How can a nanobody grip a small helical surface where greasy leucine, isoleucine and methionine side chains lie among charged ones? That is the problem posed by the Sigma70_r4_2 region of an RNA polymerase protein from Tuwongella immobilis. All structures and outcomes here are computed, not measured.

Target: MEESEWARLLKPLTPHQRKILSLRYRIGLSEKEVAIMLGLSESTIGTTCAHCIRELRSLFSHTNTRLAAAS

Starting nanobody: QVQLVESGGGLVRTGGSLRLSCAASGSISGAILTKWYRQAPGLQREWIATIYPNGSTDYASSVEGRFTGSRENEETVYLYLNNLEPEDTAVYYCEVISLEEVKRYWGQGTQVTVSS

The two are predicted to dock like this:
């Protein structure tokens, strides 16, 4: 996915949430790796990612977007 | 333009040791994480080690106890390869991720060949 498309998809999220999702899914770091880099627990990273994905999926379900179809 | 350069590869006998280095040609902004991968001919690239900004490390089970990563400074990381076996033969790559830039950098790789 292009960096500009990535930024557009994540625009509804806070800067903190965008950084976590970008490290997890654009860069591809594990939950453990992101947790250590940010000084957070793995469960916090997992919960944050799950929450953000649900919110993005919900936001885009009414527009019939491809993000709403992705996990 | 920042470039990563791996070095220290070569030909060694079974049981031998090498020290690989991963060095940046310039400054990378923010806390950085360094990962090592290797790729043997015809195989998929394999993650083998992670060296965190705080100096802690993680290893793949295939190399744990034999390989040791250490950070010399913000621009240079070493990977010590001990008790090498023929199955360790591969091109070894480093990857650096900057937390502040949210960006990755790759090296060109260094060849390690372990003879029986």

Numbering runs sequentially along each chain, without an antibody scheme. Residues belong to the binder unless marked as the target's. Each step mutates the parent sequence, the best design so far.

## Step 1

Does N54D make this a weaker binder?

Prediction: Yes, weaker. N54 in CDR2 grazes target I36, whereas aspartate makes no lasting contact. A charge may be unwelcome beside that nonpolar residue.

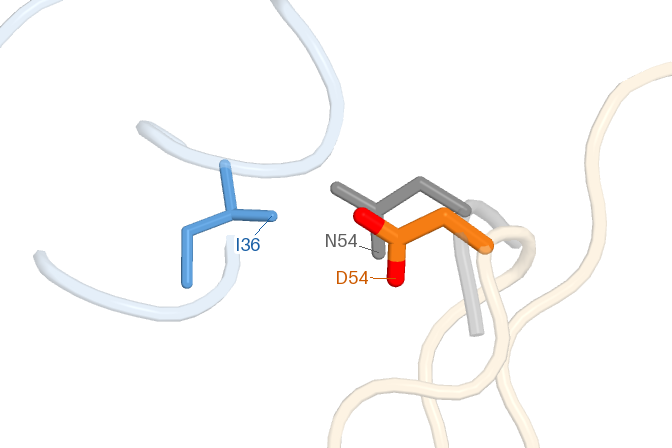
N54D near target I36, with the old side chain gray, the new one orange and target residues blue. The close-ups each come from a single predicted structure, whose polar contacts are dashed; the text follows the consensus of the predictions, so the two can differ.

## Step 2

Does binding get worse or better with R104A?

Prediction: Most likely neither. Alanine loses this CDR3 arginine's hydrogen bond to the backbone of target I27 but still rests against that residue, while K35 gains packing on target E33. The hydrogen bond seems dispensable.

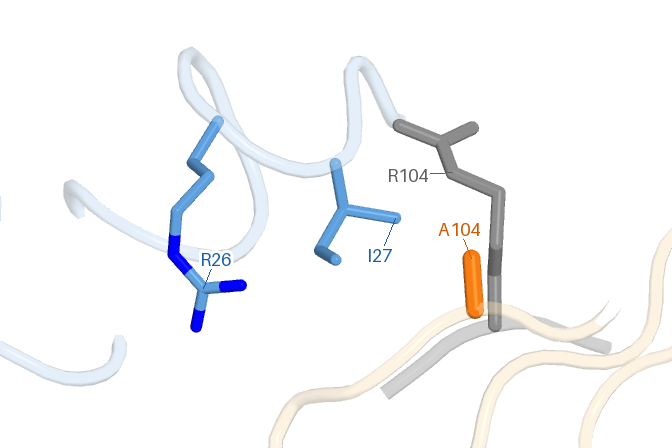
R104A with target R26 and I27.

## Step 3

After L99V, does the nanobody bind more or less avidly?

Prediction: More avidly, it seems. This CDR3 position keeps target M37 and trades target L38 for L23, while L33 in CDR1 gains target L29 and E33. The shorter side chain may let the surfaces settle together. L99V joins the parent sequence.

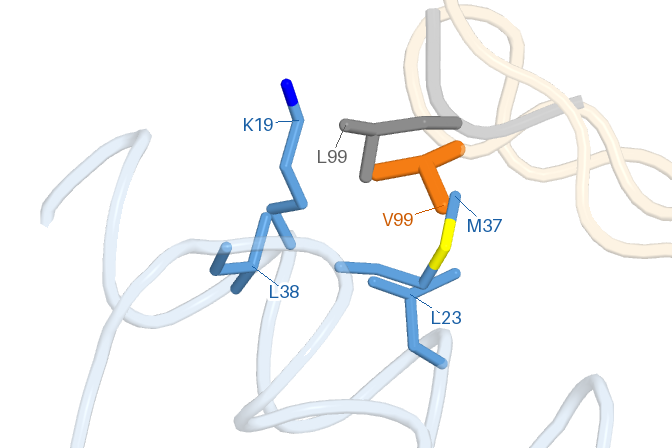
L99V with target K19, L23, M37 and L38.

## Step 4

Does A31N + T50N + T57V destabilize the association?

Prediction: No, it becomes more stable. Where alanine only brushed target M37, N31 in CDR1 packs against it and hydrogen-bonds to its backbone. In CDR2, N50 preserves threonine's hydrogen bond to target E33, position 57 makes no steady contact, and Y52 shifts from target E33 to M37. N31 plausibly helps, but no mutation is isolated. All three carry forward.

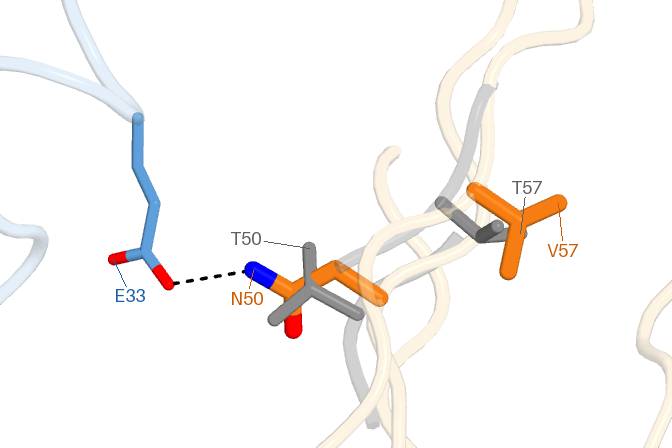
T50N and T57V with target E33.

## Step 5

Would I32L weaken the binder?

Prediction: Not weaker, just equivalent. Both side chains merely skim target M37 from CDR1, so the parent sequence stays.

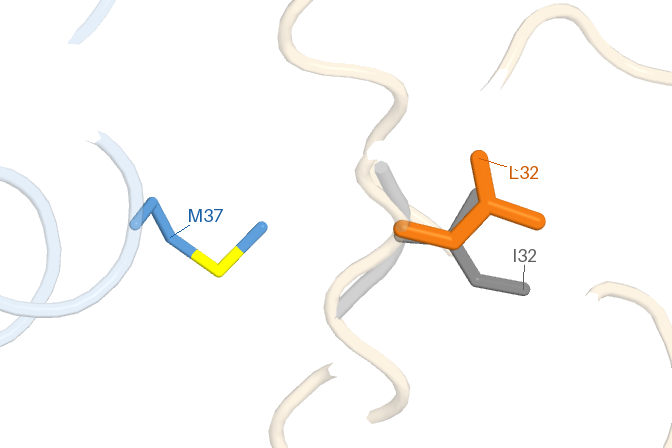
I32L with target M37.

## Step 6

Is binding worse or better with L33D?

Prediction: Much worse, most likely. Leucine nestles against target L29, E33 and M37. Aspartate keeps only the M37 packing and brings a negative charge close to target E33, while Y52 loses target M37. Repulsion and lost nonpolar contact probably both contribute.

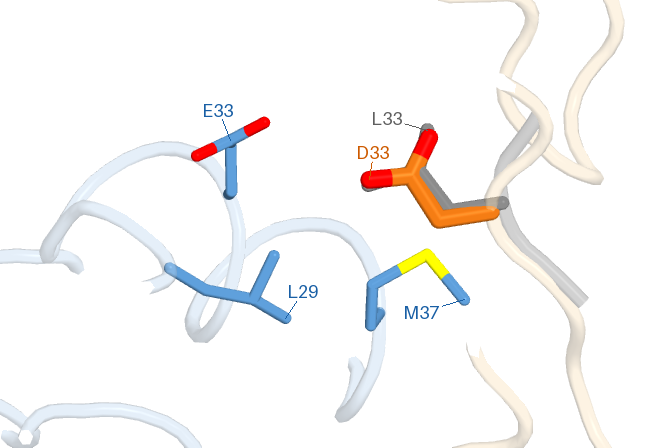
L33D with target L29, E33 and M37.

## Step 7

With L33I + N50S + Y52W, is binding more or less avid?

Prediction: Less avid, it seems. I33 reaches only target M37, S50 loses the hydrogen bond to target E33, and the salt bridge between D58 and target K32 disappears. W52 adds packing on target E33, apparently too little to compensate.

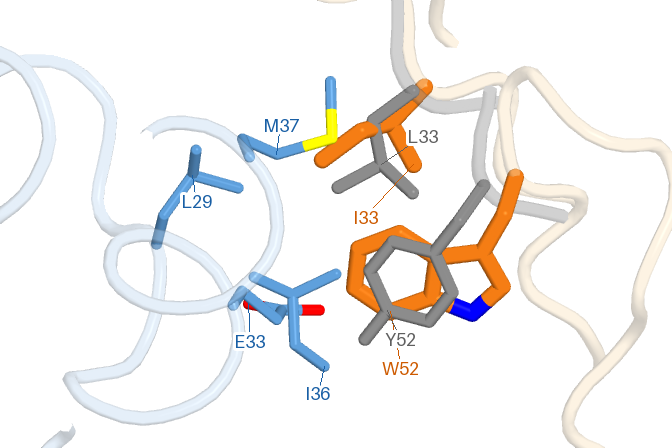
Y52W and L33I with target L29, E33, I36 and M37.

## Step 8

Does P53I make the complex less stable?

Prediction: No, stability is about the same. Isoleucine gives up this CDR2 proline's contact with target M37, and L33 loses target L29. The contacts do not explain why this costs so little.

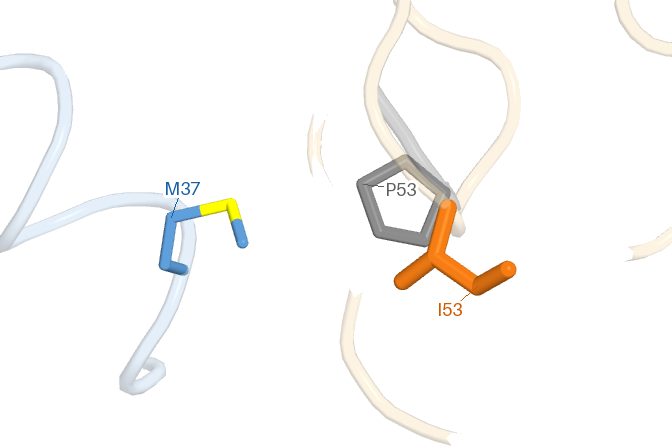
P53I with target M37.

## Step 9

Does N31D + I32Q + L33S give a weaker binder?

Prediction: Yes, far weaker. D31 loses its hydrogen bond and most contact with target M37, Q32 has no steady partner, and S33 keeps only target M37. In CDR3, I97 gains target M37, but V99 loses target L23 and R104 stops packing on target I27. Making CDR1 this polar probably loosens the wider interface.

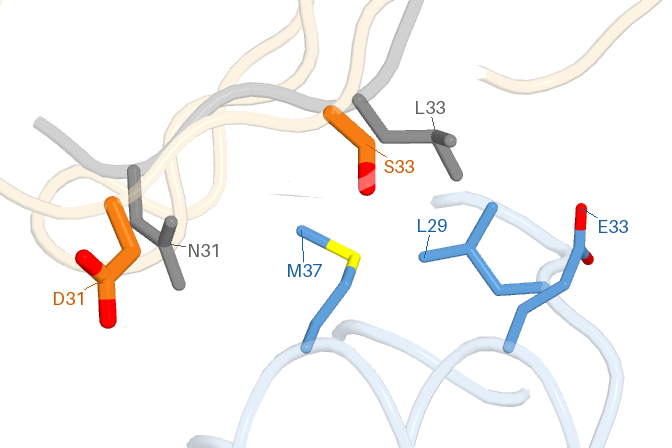
L33S and N31D with target L29, E33 and M37.

## Step 10

Does P53R + R104A worsen or improve binding?

Prediction: Most likely neither. R53 leaves target M37, A104 loses the hydrogen bond and only grazes target I27, and L33 loses target L29. As in steps 2 and 8, neither original side chain looks essential.

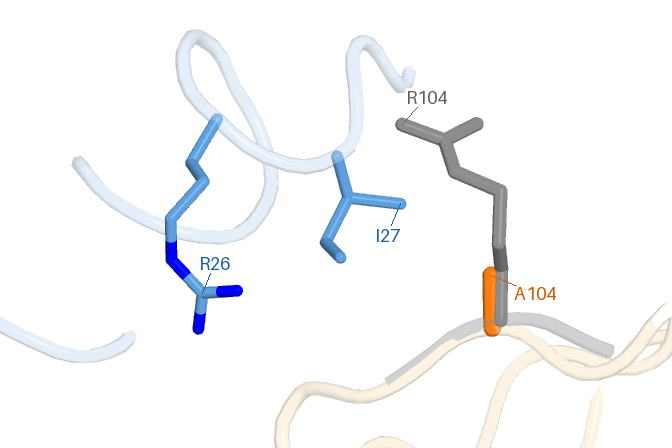
R104A with target R26 and I27.

## Step 11

After R104A alone, is the current parent sequence more or less avid?

Prediction: Apparently neither. The hydrogen bond and most packing on target I27 go without evident cost. R104 stays.

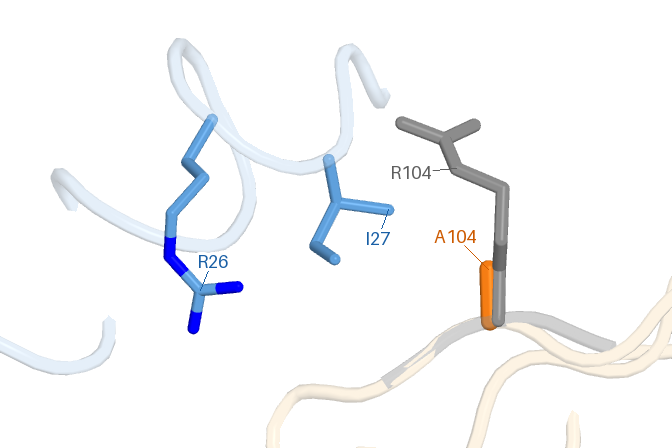
R104A beside target R26 and I27.

## Step 12

Does K35L + N50D + I97Q destabilize the association?

Prediction: Yes, greatly. No reliable bound arrangement emerges, so any explanation rests on the parent sequence's contacts. Leucine cannot reproduce K35's salt bridge to target E33, D50 would face that same acid, and glutamine makes I97's contact with target I27 and L29 polar. Any of these could be responsible.

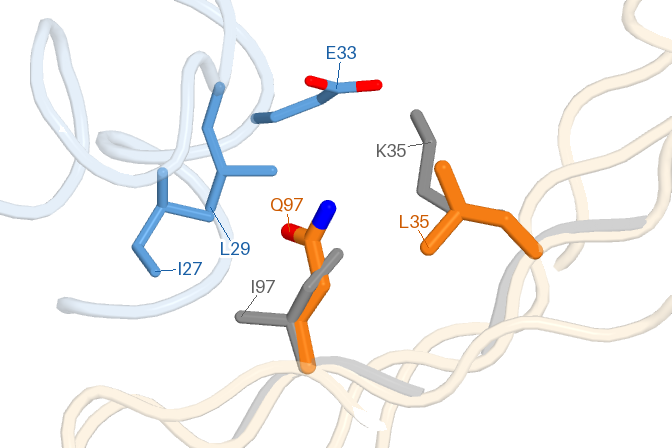
I97Q and K35L, laid onto the parent's pose, with target I27, L29 and E33.

## Step 13

Would N31F + N50Y make the binder weaker?

Prediction: Yes, much weaker, and its placement becomes uncertain. Bulky rings replace asparagines that hydrogen-bond to target M37 and E33, and may not fit.

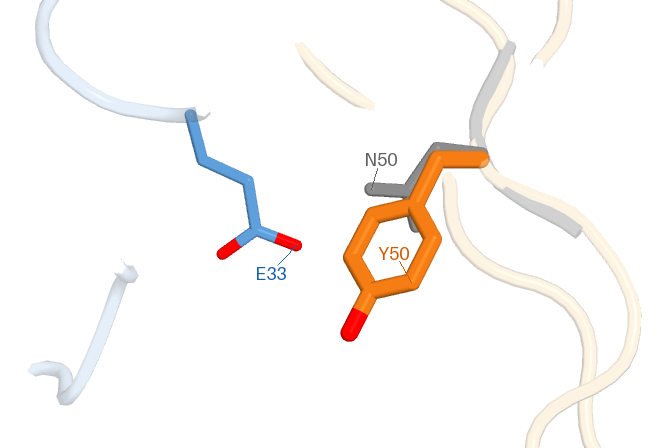
N50Y, laid onto the parent's pose, with target E33.

## Step 14

Does binding get worse or better with P53V + I97Y + R104E?

Prediction: Far worse, most likely, with no dependable binding geometry. Positions 53 and 104 tolerate other mutations, so tyrosine crowding target I27 and L29 is a suspect, though the charge reversal at 104 could also matter.

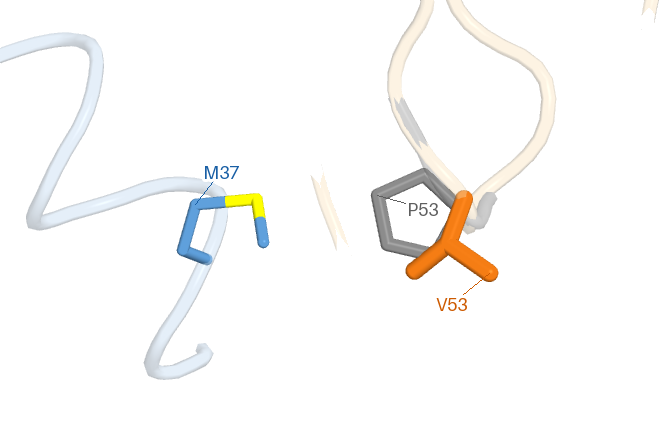
P53V, laid onto the parent's pose, with target M37.

## Step 15

After I32F, does the nanobody bind more or less avidly?

Prediction: Binding looks unchanged. Phenylalanine also just skims target M37. N31 loses its hydrogen bond to that residue's backbone, which suggests the bond is not essential.

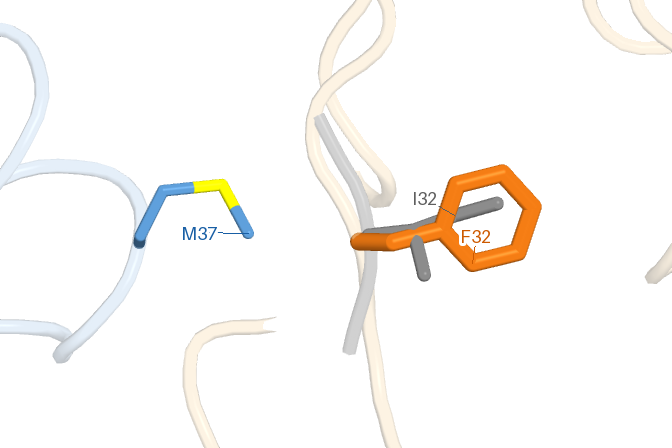
I32F with target M37.

## Step 16

Does N50S make the association less stable?

Prediction: No, it is about as stable. Serine maintains the hydrogen bond to target E33, and Y52 gains packing there. The decline in step 7 therefore probably involves the other mutations or their combination with serine.

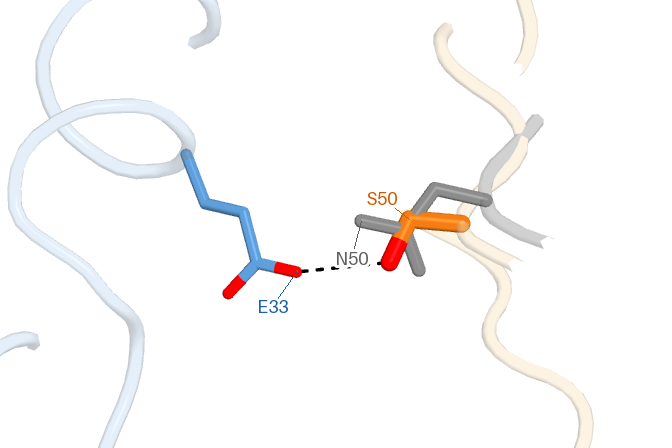
N50S with target E33.

## Step 17

Does P53N + S98D weaken the binder?

Prediction: Not weaker; stronger, in fact. N53 keeps proline's packing on target M37 and adds a hydrogen bond to its backbone, while N31 loses its own. Y52 gains target E33. Position 98 in CDR3 makes no steady contact either way, but an indirect contribution cannot be excluded. Both mutations enter the parent sequence.

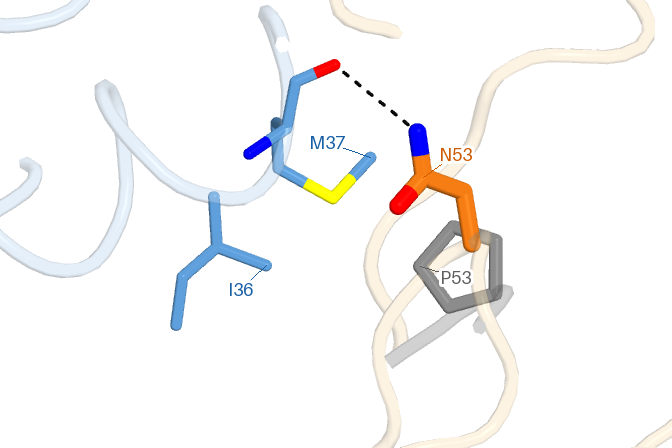
P53N with target I36 and M37.

## Step 18

Is binding worse or better with N53Y + I97M?

Prediction: Much worse, most likely. Y53 still packs on target M37 but loses the hydrogen bond, and M97 keeps target L29 but loses target I27. L33 gains target E33. Either loss could account for the decline.

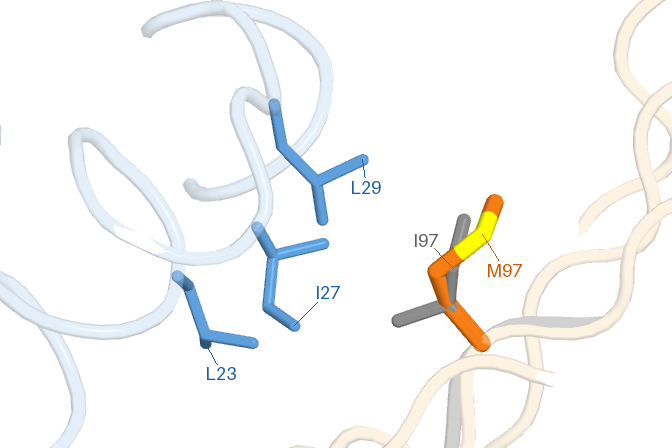
I97M with target L23, I27 and L29.

## What does this target want?

The best design comes from step 17 and carries A31N + T50N + P53N + T57V + S98D + L99V. It is predicted to bind far better than the start, with a confidently modelled interface.

Final nanobody: QVQLVESGGGLVRTGGSLRLSCAASGSISGNILTKWYRQAPGLQREWIANIYNNGSVDYASSVEGRFTGSRENEETVYLYLNNLEPEDTAVYYCEVIDVEEVKRYWGQGTQVTVSS

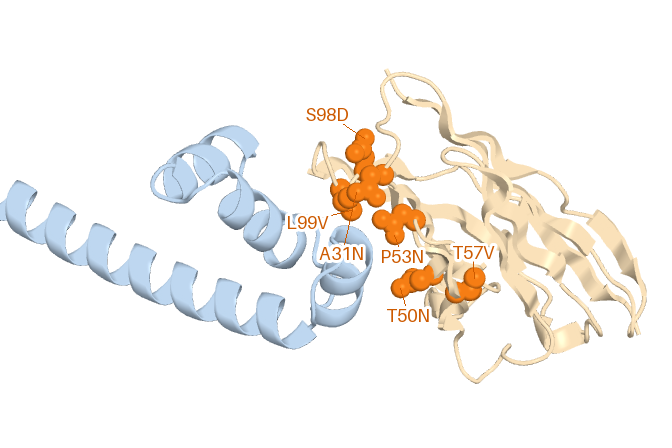
The final complex, with the target pale blue, the binder pale orange and side chains that differ from the start as orange spheres.

The predictions favor modest aliphatic side chains over the target's nonpolar patch: L33 on target L29 and M37, I97 on target I27 and L29, and valine rather than leucine at 99 on target L23 and M37. Y52 covers target E33, I36 and M37. V102 packs against target S22, L23 and I27, and its backbone hydrogen-bonds to target R26.

Around this core, the favored design matches polar groups. Target E33 receives a salt bridge from K35 and a hydrogen bond from position 50, where asparagine or serine serves. N53 hydrogen-bonds to the backbone of target M37. D58, E100 and K103 pair with target K32, K19 and E3 respectively, although none is mutated to test its worth. Positions 32 and 104 tolerate some variation.

The predictions argue against aspartate at 33 or 54. They also discourage replacing I97, removing K35, or putting aromatic rings at 31 and 50, though these mutations are only tested in combinations.